# Nanobody substitutions against YoeB

The target is a putative bacterial mRNA interferase, YoeB, or possibly one domain of it. The site spans a strand near its amino terminus and neighboring helices, with both charged and hydrophobic side chains.

Target sequence: MYEIEFSKEAVKHVLLMRKSSPQLFKKLEKLLDELREHPYTGTGHPEQLRYLEGVWSRQLDKKNRIRYMVNETTVIVFIISAWGHYDDK

Starting nanobody: QVQLQESGGGLVQAGGSLRLSCTASGRTRSINAMGWFRQAPGKDREFVAAINIKDSSTDNAGSVKGRFTISRDNAKNTVYLQMNSLKPEDTAVYYCAASRRWFPADPSDANYWGQGTQVTVSS

Structure prediction before any mutation:
Amino acid sequence: MYEIEFSKEAVKHVLLMRKSSPQLFKKLEKLLDELREHPYTGTGHPEQLRYLEGVWSRQLDKKNRIRYMVNETTVIVFIISAWGHYDDK
Amino acid sequence: QVQLQESGGGLVQAGGSLRLSCTASGRTRSINAMGWFRQAPGKDREFVAAINIKDSSTDNAGSVKGRFTISRDNAKNTVYLQMNSLKPEDTAVYYCAASRRWFPADPSDANYWGQGTQVTVSS
């Protein structure tokens, strides 16, 4: 089972998400449960981003996604960002 | 791999105060909230209060609102429960909990538990 850690930016995203979109926040928490068990498969169309080495993405909804990295040595999923319409592509 | 060490329980008369503390050690970076649950004899374990480790926001059960205050000391990975205006119905074993949930409110939200500390409020 992987542990999850959040970047400073991701912390800000999660807190904003809880305030502004409780339904999306619930989806995020379920998706984090999947990442703890199987970080490369599951809901939200997991994929590696072609321009960011080692960075994975999953969709939360049509406009929002999470980006994360998986460290197999430490068994950590590091959440880079968890909200927003950024530049993923 | 988070260990929780509780202290501060005891016997107190109604109207009195106690302060519980709980220190987390081990791999604490994966924890997003810490808090307190309690279990009275013959009852289910129930939520008391939680604090989010990332922004220090707090939540209290309605039954203790205005009487109990949760706080934390980041430097020591320690949370405190200040219990004021204690009533006999506050008598319970109080458990520290740590959670991967950001805003836990149910015993199933806790991932790690302390051993519990007895609080007894006499009339």

All structures and binding outcomes here are computed, not measured. Numbering is sequential along each chain rather than by an antibody scheme. Every substitution is in the binder, and each mutant is compared with the parent sequence, the best design up to that point.

At the start, the binder's CDR1 lies along target Glu3 and Glu5, and CDR2 meets target Val11 and Leu15. CDR3 presents two arginines near target Glu29, Asp33 and Arg36, followed by two aromatic residues near target Phe25.

## Arg27Asn and Asp55Glu

Against the target, arginine 27 to asparagine with aspartate 55 to glutamate makes for a much worse predicted binder. Asparagine cannot keep the salt bridge to target Glu3, and glutamate lengthens an acid beside target Leu15. The mutant has no reliable pose, so either may be responsible.

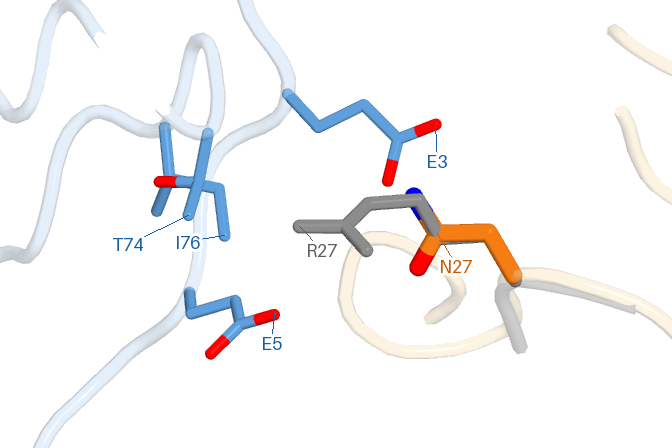
Arginine 27 to asparagine, overlaid on the earlier pose near target Glu3 and Ile76, with the old side chain gray, the new orange and target residues blue. Dashes in these pictures mark polar contacts in a single prediction; the discussion ignores those that don't recur across predictions.

## Arg29Ser and Ala110Val

In the arginine 29 to serine, alanine 110 to valine mutant, the modeled interaction is greatly weakened. Its placement is uncertain, but binder Ala110 has no steady contact in the parent, so removing the salt bridge to target Glu5 is the likelier cause.

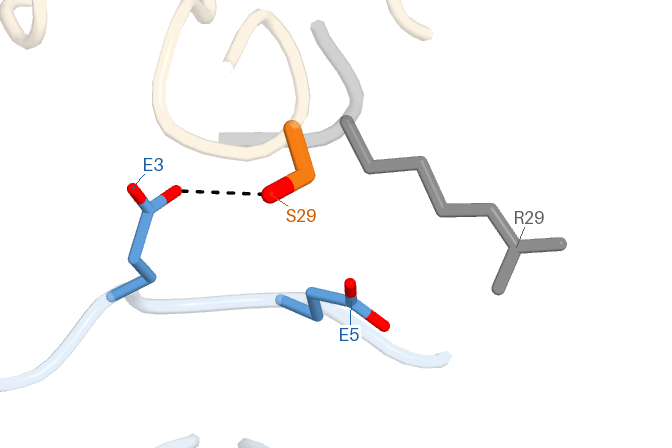
Arginine 29 to serine beside target Glu3 and Glu5.

## Ser30Asn

Introduce serine 30 to asparagine and what you get is an improvement in predicted binding. Serine only rests against target Glu3. The longer amide also hydrogen bonds to target Arg36 and the backbone of Tyr2 and Ile4, while binder Arg29 gains a backbone hydrogen bond to target Glu3. These bonds plausibly secure CDR1 along the strand. Asn30 enters the parent sequence.

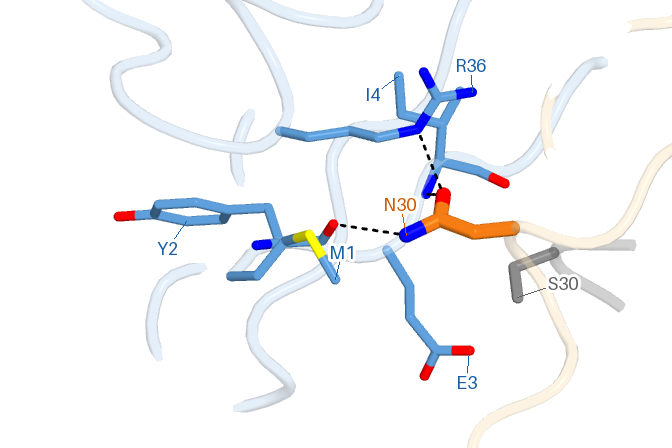
Serine 30 to asparagine among target Tyr2, Glu3, Ile4 and Arg36.

## Arg101Asn and Phe103Glu

With arginine 101 to asparagine and phenylalanine 103 to glutamate, this binder is expected to grip the target far worse. No dependable pose emerges. The pair removes both the charge that bridges target Glu29 and Asp33 and the ring lying against target Leu15, Arg18 and Phe25.

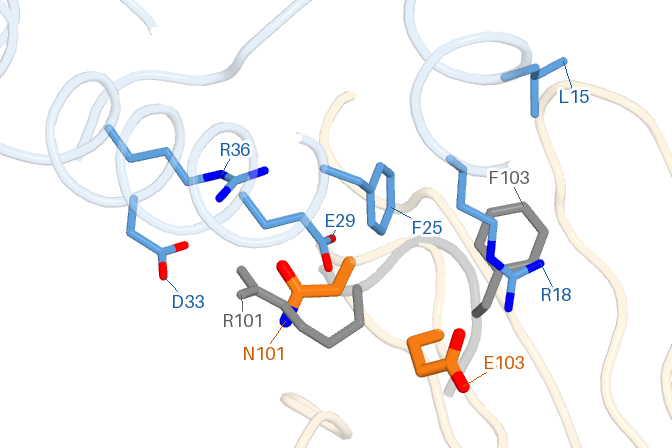
Arginine 101 to asparagine and phenylalanine 103 to glutamate, overlaid on the earlier pose near target Arg18, Phe25, Glu29 and Asp33.

## Lys54His and Asp106Ser

Introducing lysine 54 to histidine and aspartate 106 to serine raises predicted binding. Histidine touches target Phe6 and Val11 as lysine does, and position 106 makes no steady contact either way. Binder Arg27 gains a hydrogen bond to the backbone of target Met1, but the contacts offer no clear explanation. Both substitutions carry forward.

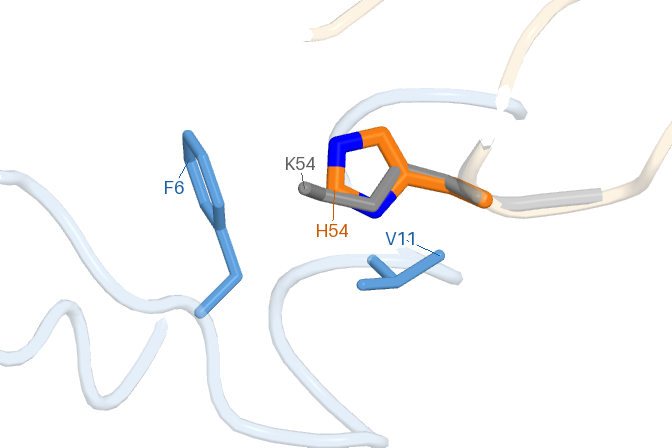
Lysine 54 to histidine against target Phe6 and Val11.

## Asn32Trp and Arg101Lys

Asparagine 32 to tryptophan with arginine 101 to lysine makes for a much poorer binder in the model, with no trustworthy pose. Tryptophan may crowd a spot where asparagine just grazes target Phe6 and Arg36. Lysine stays positive but may span target Glu29 and Asp33 less well.

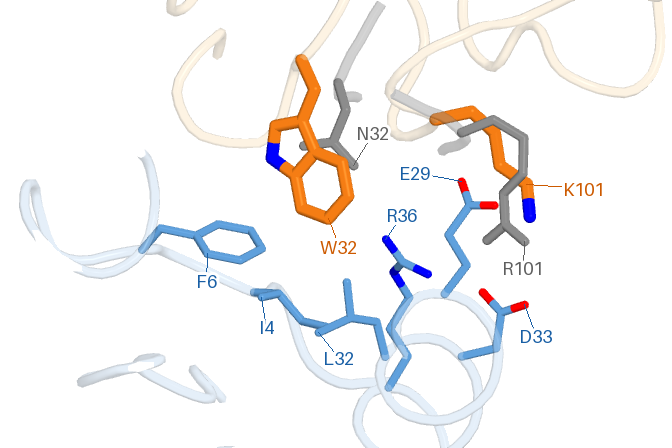
Asparagine 32 to tryptophan and arginine 101 to lysine near target Phe6, Glu29, Asp33 and Arg36.

## Asn32Gly and Phe103Leu

In the asparagine 32 to glycine, phenylalanine 103 to leucine mutant, the computed interaction is sharply weakened. Glycine gives up faint contacts and may loosen the loop. Leucine loses target Phe25 and only brushes Arg18, suggesting that it fills this surface less well than a ring.

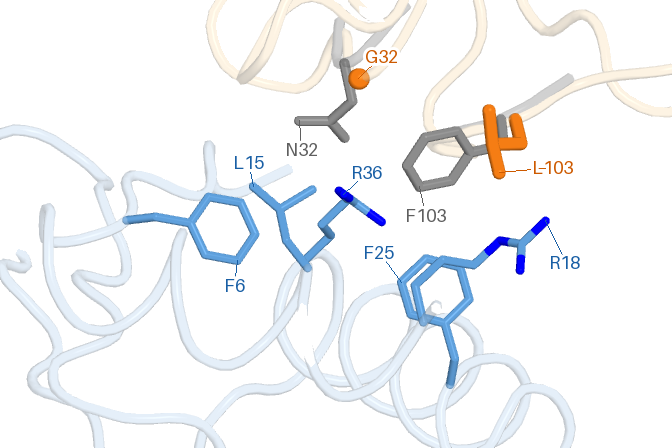
Asparagine 32 to glycine and phenylalanine 103 to leucine near target Phe6, Arg18, Phe25 and Arg36.

## Arg27Ser and Phe103Gly

Introduce arginine 27 to serine with phenylalanine 103 to glycine and the result is a steep decline in predicted binding. Serine loses the bonds to target Met1 and Glu3, and glycine leaves target Phe25 uncovered. Binder Asn30 also drops its hydrogen bonds to target Tyr2 and Arg36, so the losses reach both ends of the interface.

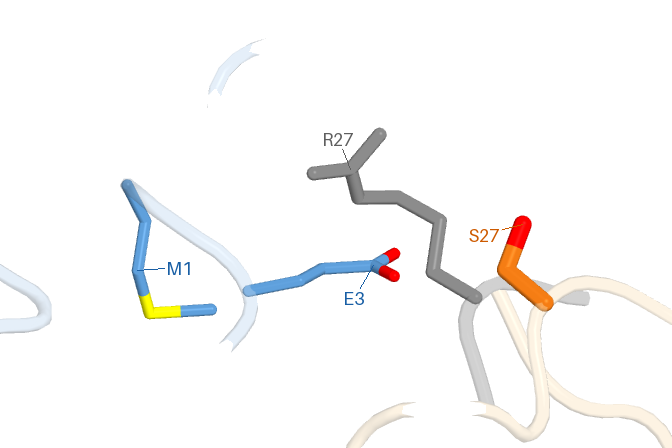
Arginine 27 to serine beside target Met1 and Glu3.

## Arg27Tyr and Asn30Gly

With arginine 27 to tyrosine and asparagine 30 to glycine, this binder is predicted to grip the target better. Both positions give up their polar bonds: tyrosine skims target Glu3, Thr74 and Ile76, and glycine skims Glu3 and Ile4. However, binder Arg100 now forms a salt bridge with target Glu3, and binder Arg29 lies against target Glu5. This rearrangement may outweigh the losses, though neither substitution can be credited alone. Both join the parent sequence.

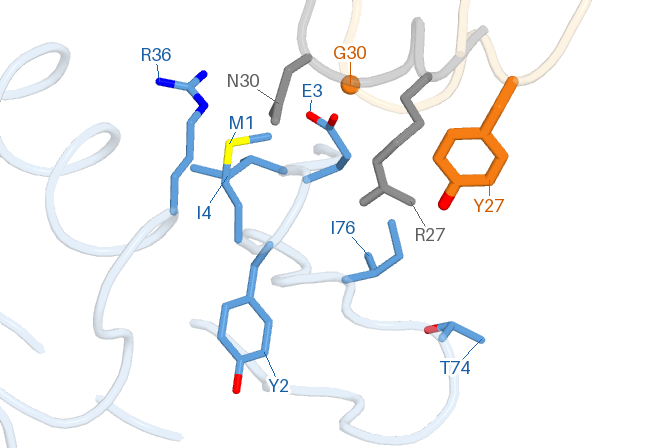
Arginine 27 to tyrosine and asparagine 30 to glycine near target Glu3, Ile4, Thr74 and Ile76.

## Asn32Phe and Phe103His

Introducing asparagine 32 to phenylalanine and phenylalanine 103 to histidine greatly lowers expected binding and leaves the pose unresolved. Bulk at position 32 may crowd target Phe6 and Arg36, while the smaller, more polar histidine may suit target Phe25 poorly.

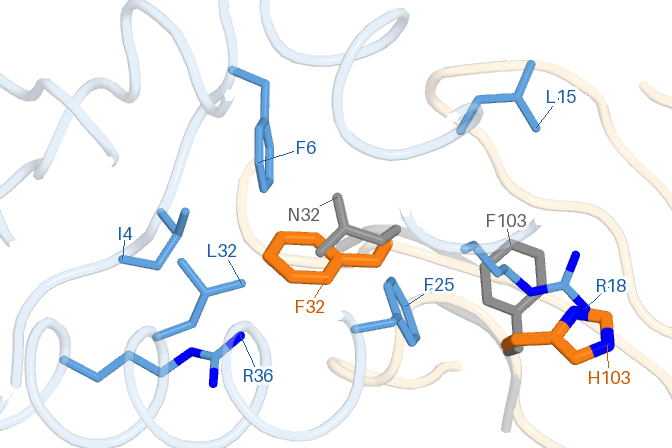
Asparagine 32 to phenylalanine and phenylalanine 103 to histidine near target Phe6, Arg18, Phe25 and Arg36.

## Gly30Ser and Arg100Tyr

Against the target, glycine 30 to serine with arginine 100 to tyrosine makes for a worse predicted binder. Serine adds hydrogen bonds to target Glu3 and the Ile4 backbone. Tyrosine removes a like-charge pairing with target Arg36 but loses the Met1 contact and the Glu3 salt bridge, which may matter more.

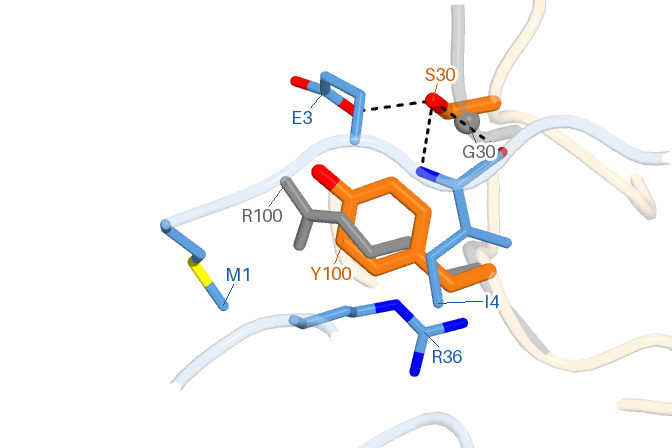
Glycine 30 to serine and arginine 100 to tyrosine among target Met1, Glu3, Ile4 and Arg36.

## Tyr27Leu and Arg29Lys

In the tyrosine 27 to leucine, arginine 29 to lysine mutant, the modeled interaction is weakened. Leucine loses tyrosine's light contacts. Lysine still touches target Ile76 but no longer pairs with Glu5, suggesting that arginine's reach and shape matter along with its charge.

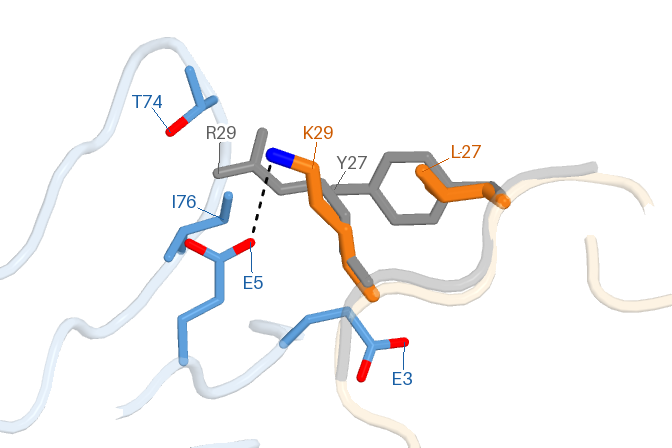
Tyrosine 27 to leucine and arginine 29 to lysine near target Glu3, Glu5 and Ile76.

## Phe103Val and Tyr112His

Introduce phenylalanine 103 to valine with tyrosine 112 to histidine and predicted binding falls a long way. Valine still meets target Arg18 and Phe25, though presumably over less area. Histidine loses a faint touch on target Glu3, and binder Arg100 leaves target Met1. A new hydrogen bond from binder Ser57 to target Arg18 does not compensate.

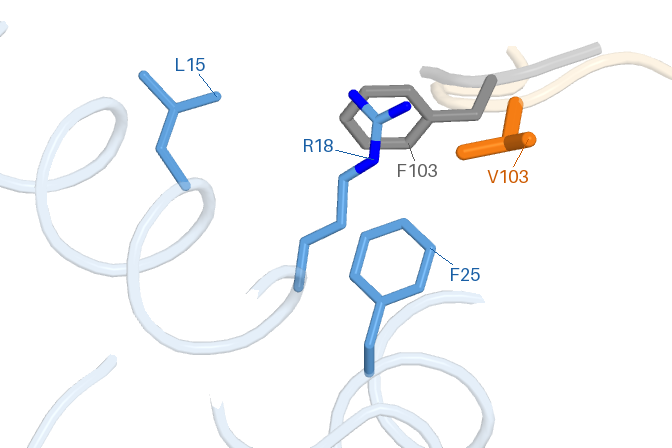
Phenylalanine 103 to valine beside target Leu15, Arg18 and Phe25.

## Arg29Ser and Trp102Leu

With arginine 29 to serine and tryptophan 102 to leucine, the computed grip on the target is far worse. Tryptophan covers target Phe6, Val11, Val14, Leu15 and Phe25, whereas leucine reaches only Phe6 and Val14. Serine lets go of target Glu5 and Ile76. The binder shifts position, consistent with losing anchors in both loops.

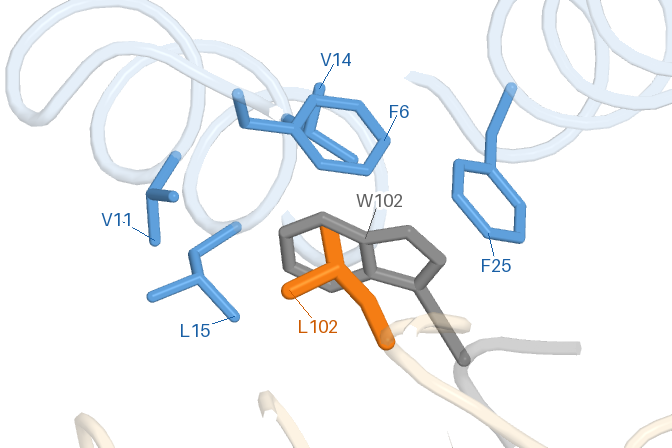
Tryptophan 102 to leucine among target Phe6, Val11, Val14, Leu15 and Phe25.

## Arg29Leu and Arg100Ile

Introducing arginine 29 to leucine and arginine 100 to isoleucine lowers predicted binding. Leucine lies against target Glu3, Glu5 and Ile76, and isoleucine against target Arg36, but both salt bridges disappear. Nonpolar contact seems an inadequate replacement on this acidic strand.

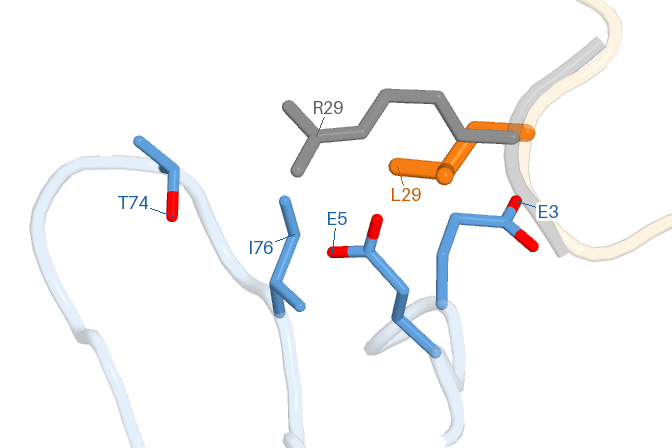
Arginine 29 to leucine near target Glu3, Glu5 and Ile76.

## Gly30Tyr and His54Tyr

Glycine 30 to tyrosine with histidine 54 to tyrosine makes for a much worse binder in the model. Position 54 keeps its contact with target Val11. Binder Tyr30 settles on the strand and hydrogen bonds to target Glu5, but may displace its neighbors: binder Arg29 no longer rests on target Glu5 or Ile76, and binder Arg100 leaves target Met1.

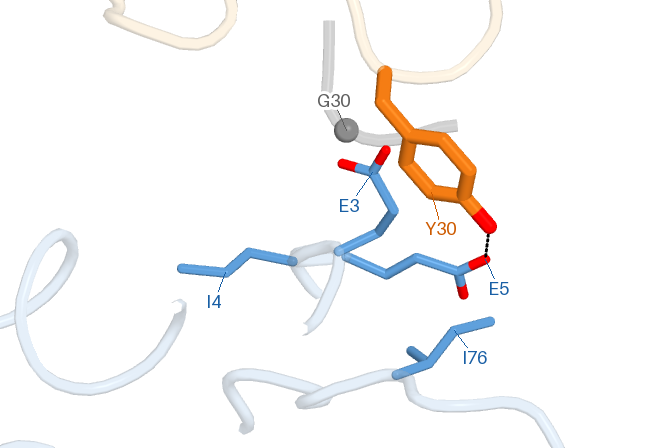
Glycine 30 to tyrosine against target Glu3, Ile4 and Glu5.

## Phe103Glu

In the phenylalanine 103 to glutamate mutant, the predicted interaction is weakened. Glutamate keeps contact with target Arg18 and Phe25, and both it and binder Asp55 form salt bridges with that arginine. As the only substitution, it shows that the model prefers the ring here, probably because a carboxylate is a poor neighbor for target Phe25.

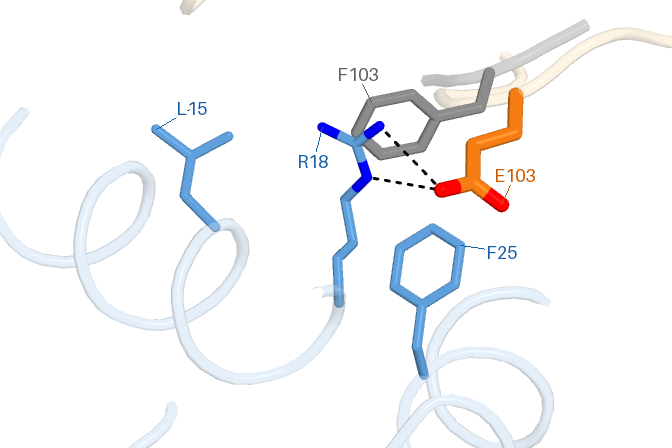
Phenylalanine 103 to glutamate beside target Arg18 and Phe25.

## His54Ile and Asp55Leu

Introduce histidine 54 to isoleucine with aspartate 55 to leucine and what you get is a large decline in expected binding. Isoleucine moves from target Val11 to Phe6, and leucine from target Leu15 to Phe6 and Val11. The binder repositions, and its Arg29 trades target Glu5 for Glu3. Extra hydrophobicity may be pulling CDR2 out of register.

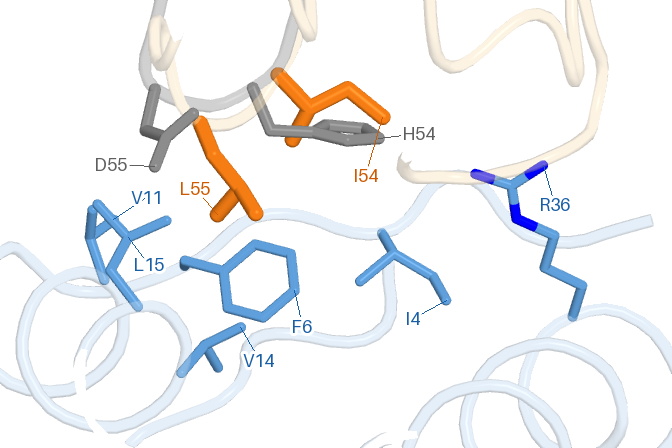
Histidine 54 to isoleucine and aspartate 55 to leucine near target Phe6, Val11 and Leu15, with the old binder overlaid on the new pose.

## Arg100Leu and Tyr112Phe

With arginine 100 to leucine and tyrosine 112 to phenylalanine, this binder is predicted to hold the target far less well. Leucine keeps target Arg36 but loses Met1 and the Glu3 salt bridge, a likely contributor. Phenylalanine loses tyrosine's slight contact with the same glutamate.

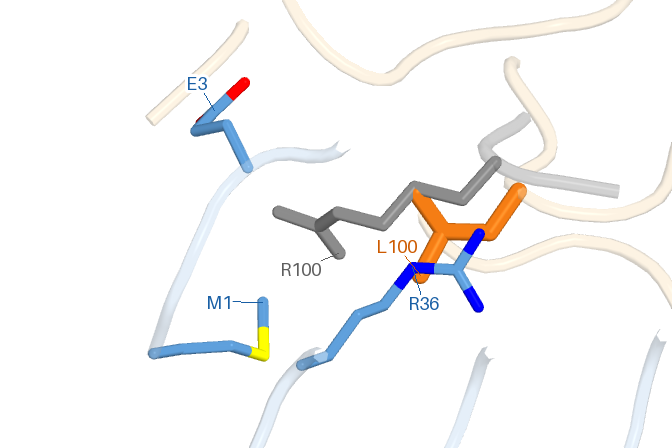
Arginine 100 to leucine near target Met1, Glu3 and Arg36.

## The resulting design and the target's preferences

The best design carries Tyr27, Gly30, His54 and Ser106. It is predicted to bind far better than the starting nanobody, with a confidently modeled interface.

Final sequence: QVQLQESGGGLVQAGGSLRLSCTASGYTRGINAMGWFRQAPGKDREFVAAINIHDSSTDNAGSVKGRFTISRDNAKNTVYLQMNSLKPEDTAVYYCAASRRWFPASPSDANYWGQGTQVTVSS

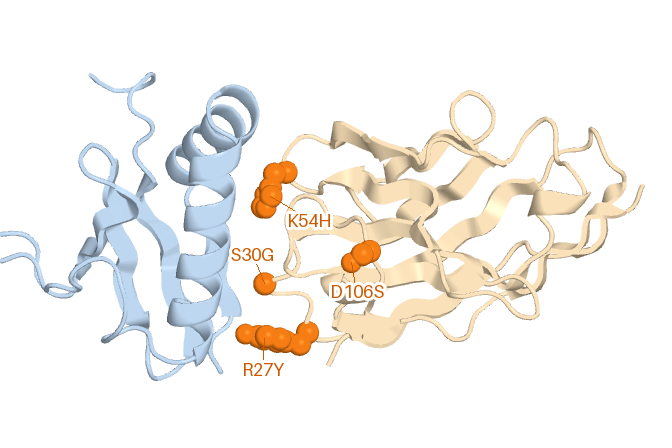
The final complex, with the target pale blue, the binder pale orange and side chains that differ from the start as orange spheres.

The predictions favor an aromatic pair in CDR3: binder Trp102 across target Phe6, Val11, Val14, Leu15 and Phe25, and binder Phe103 against target Arg18 and Phe25. They also favor binder arginines at the acidic patches, with Arg29 on target Glu5, Arg100 on Glu3, and Arg101 on Glu29 and Asp33. The last two appear worth keeping despite the nearby positive charge of target Arg36. Elsewhere in the binder, Tyr27 with Gly30 suits the strand, and His54 with Asp55 suits the helix.

The predictions argue against shrinking either CDR3 aromatic, replacing those arginines even with lysine, placing large rings at binder positions 30 or 32, and making positions 54 and 55 both aliphatic. Most of this evidence comes from paired substitutions, so individual contributions remain inferences.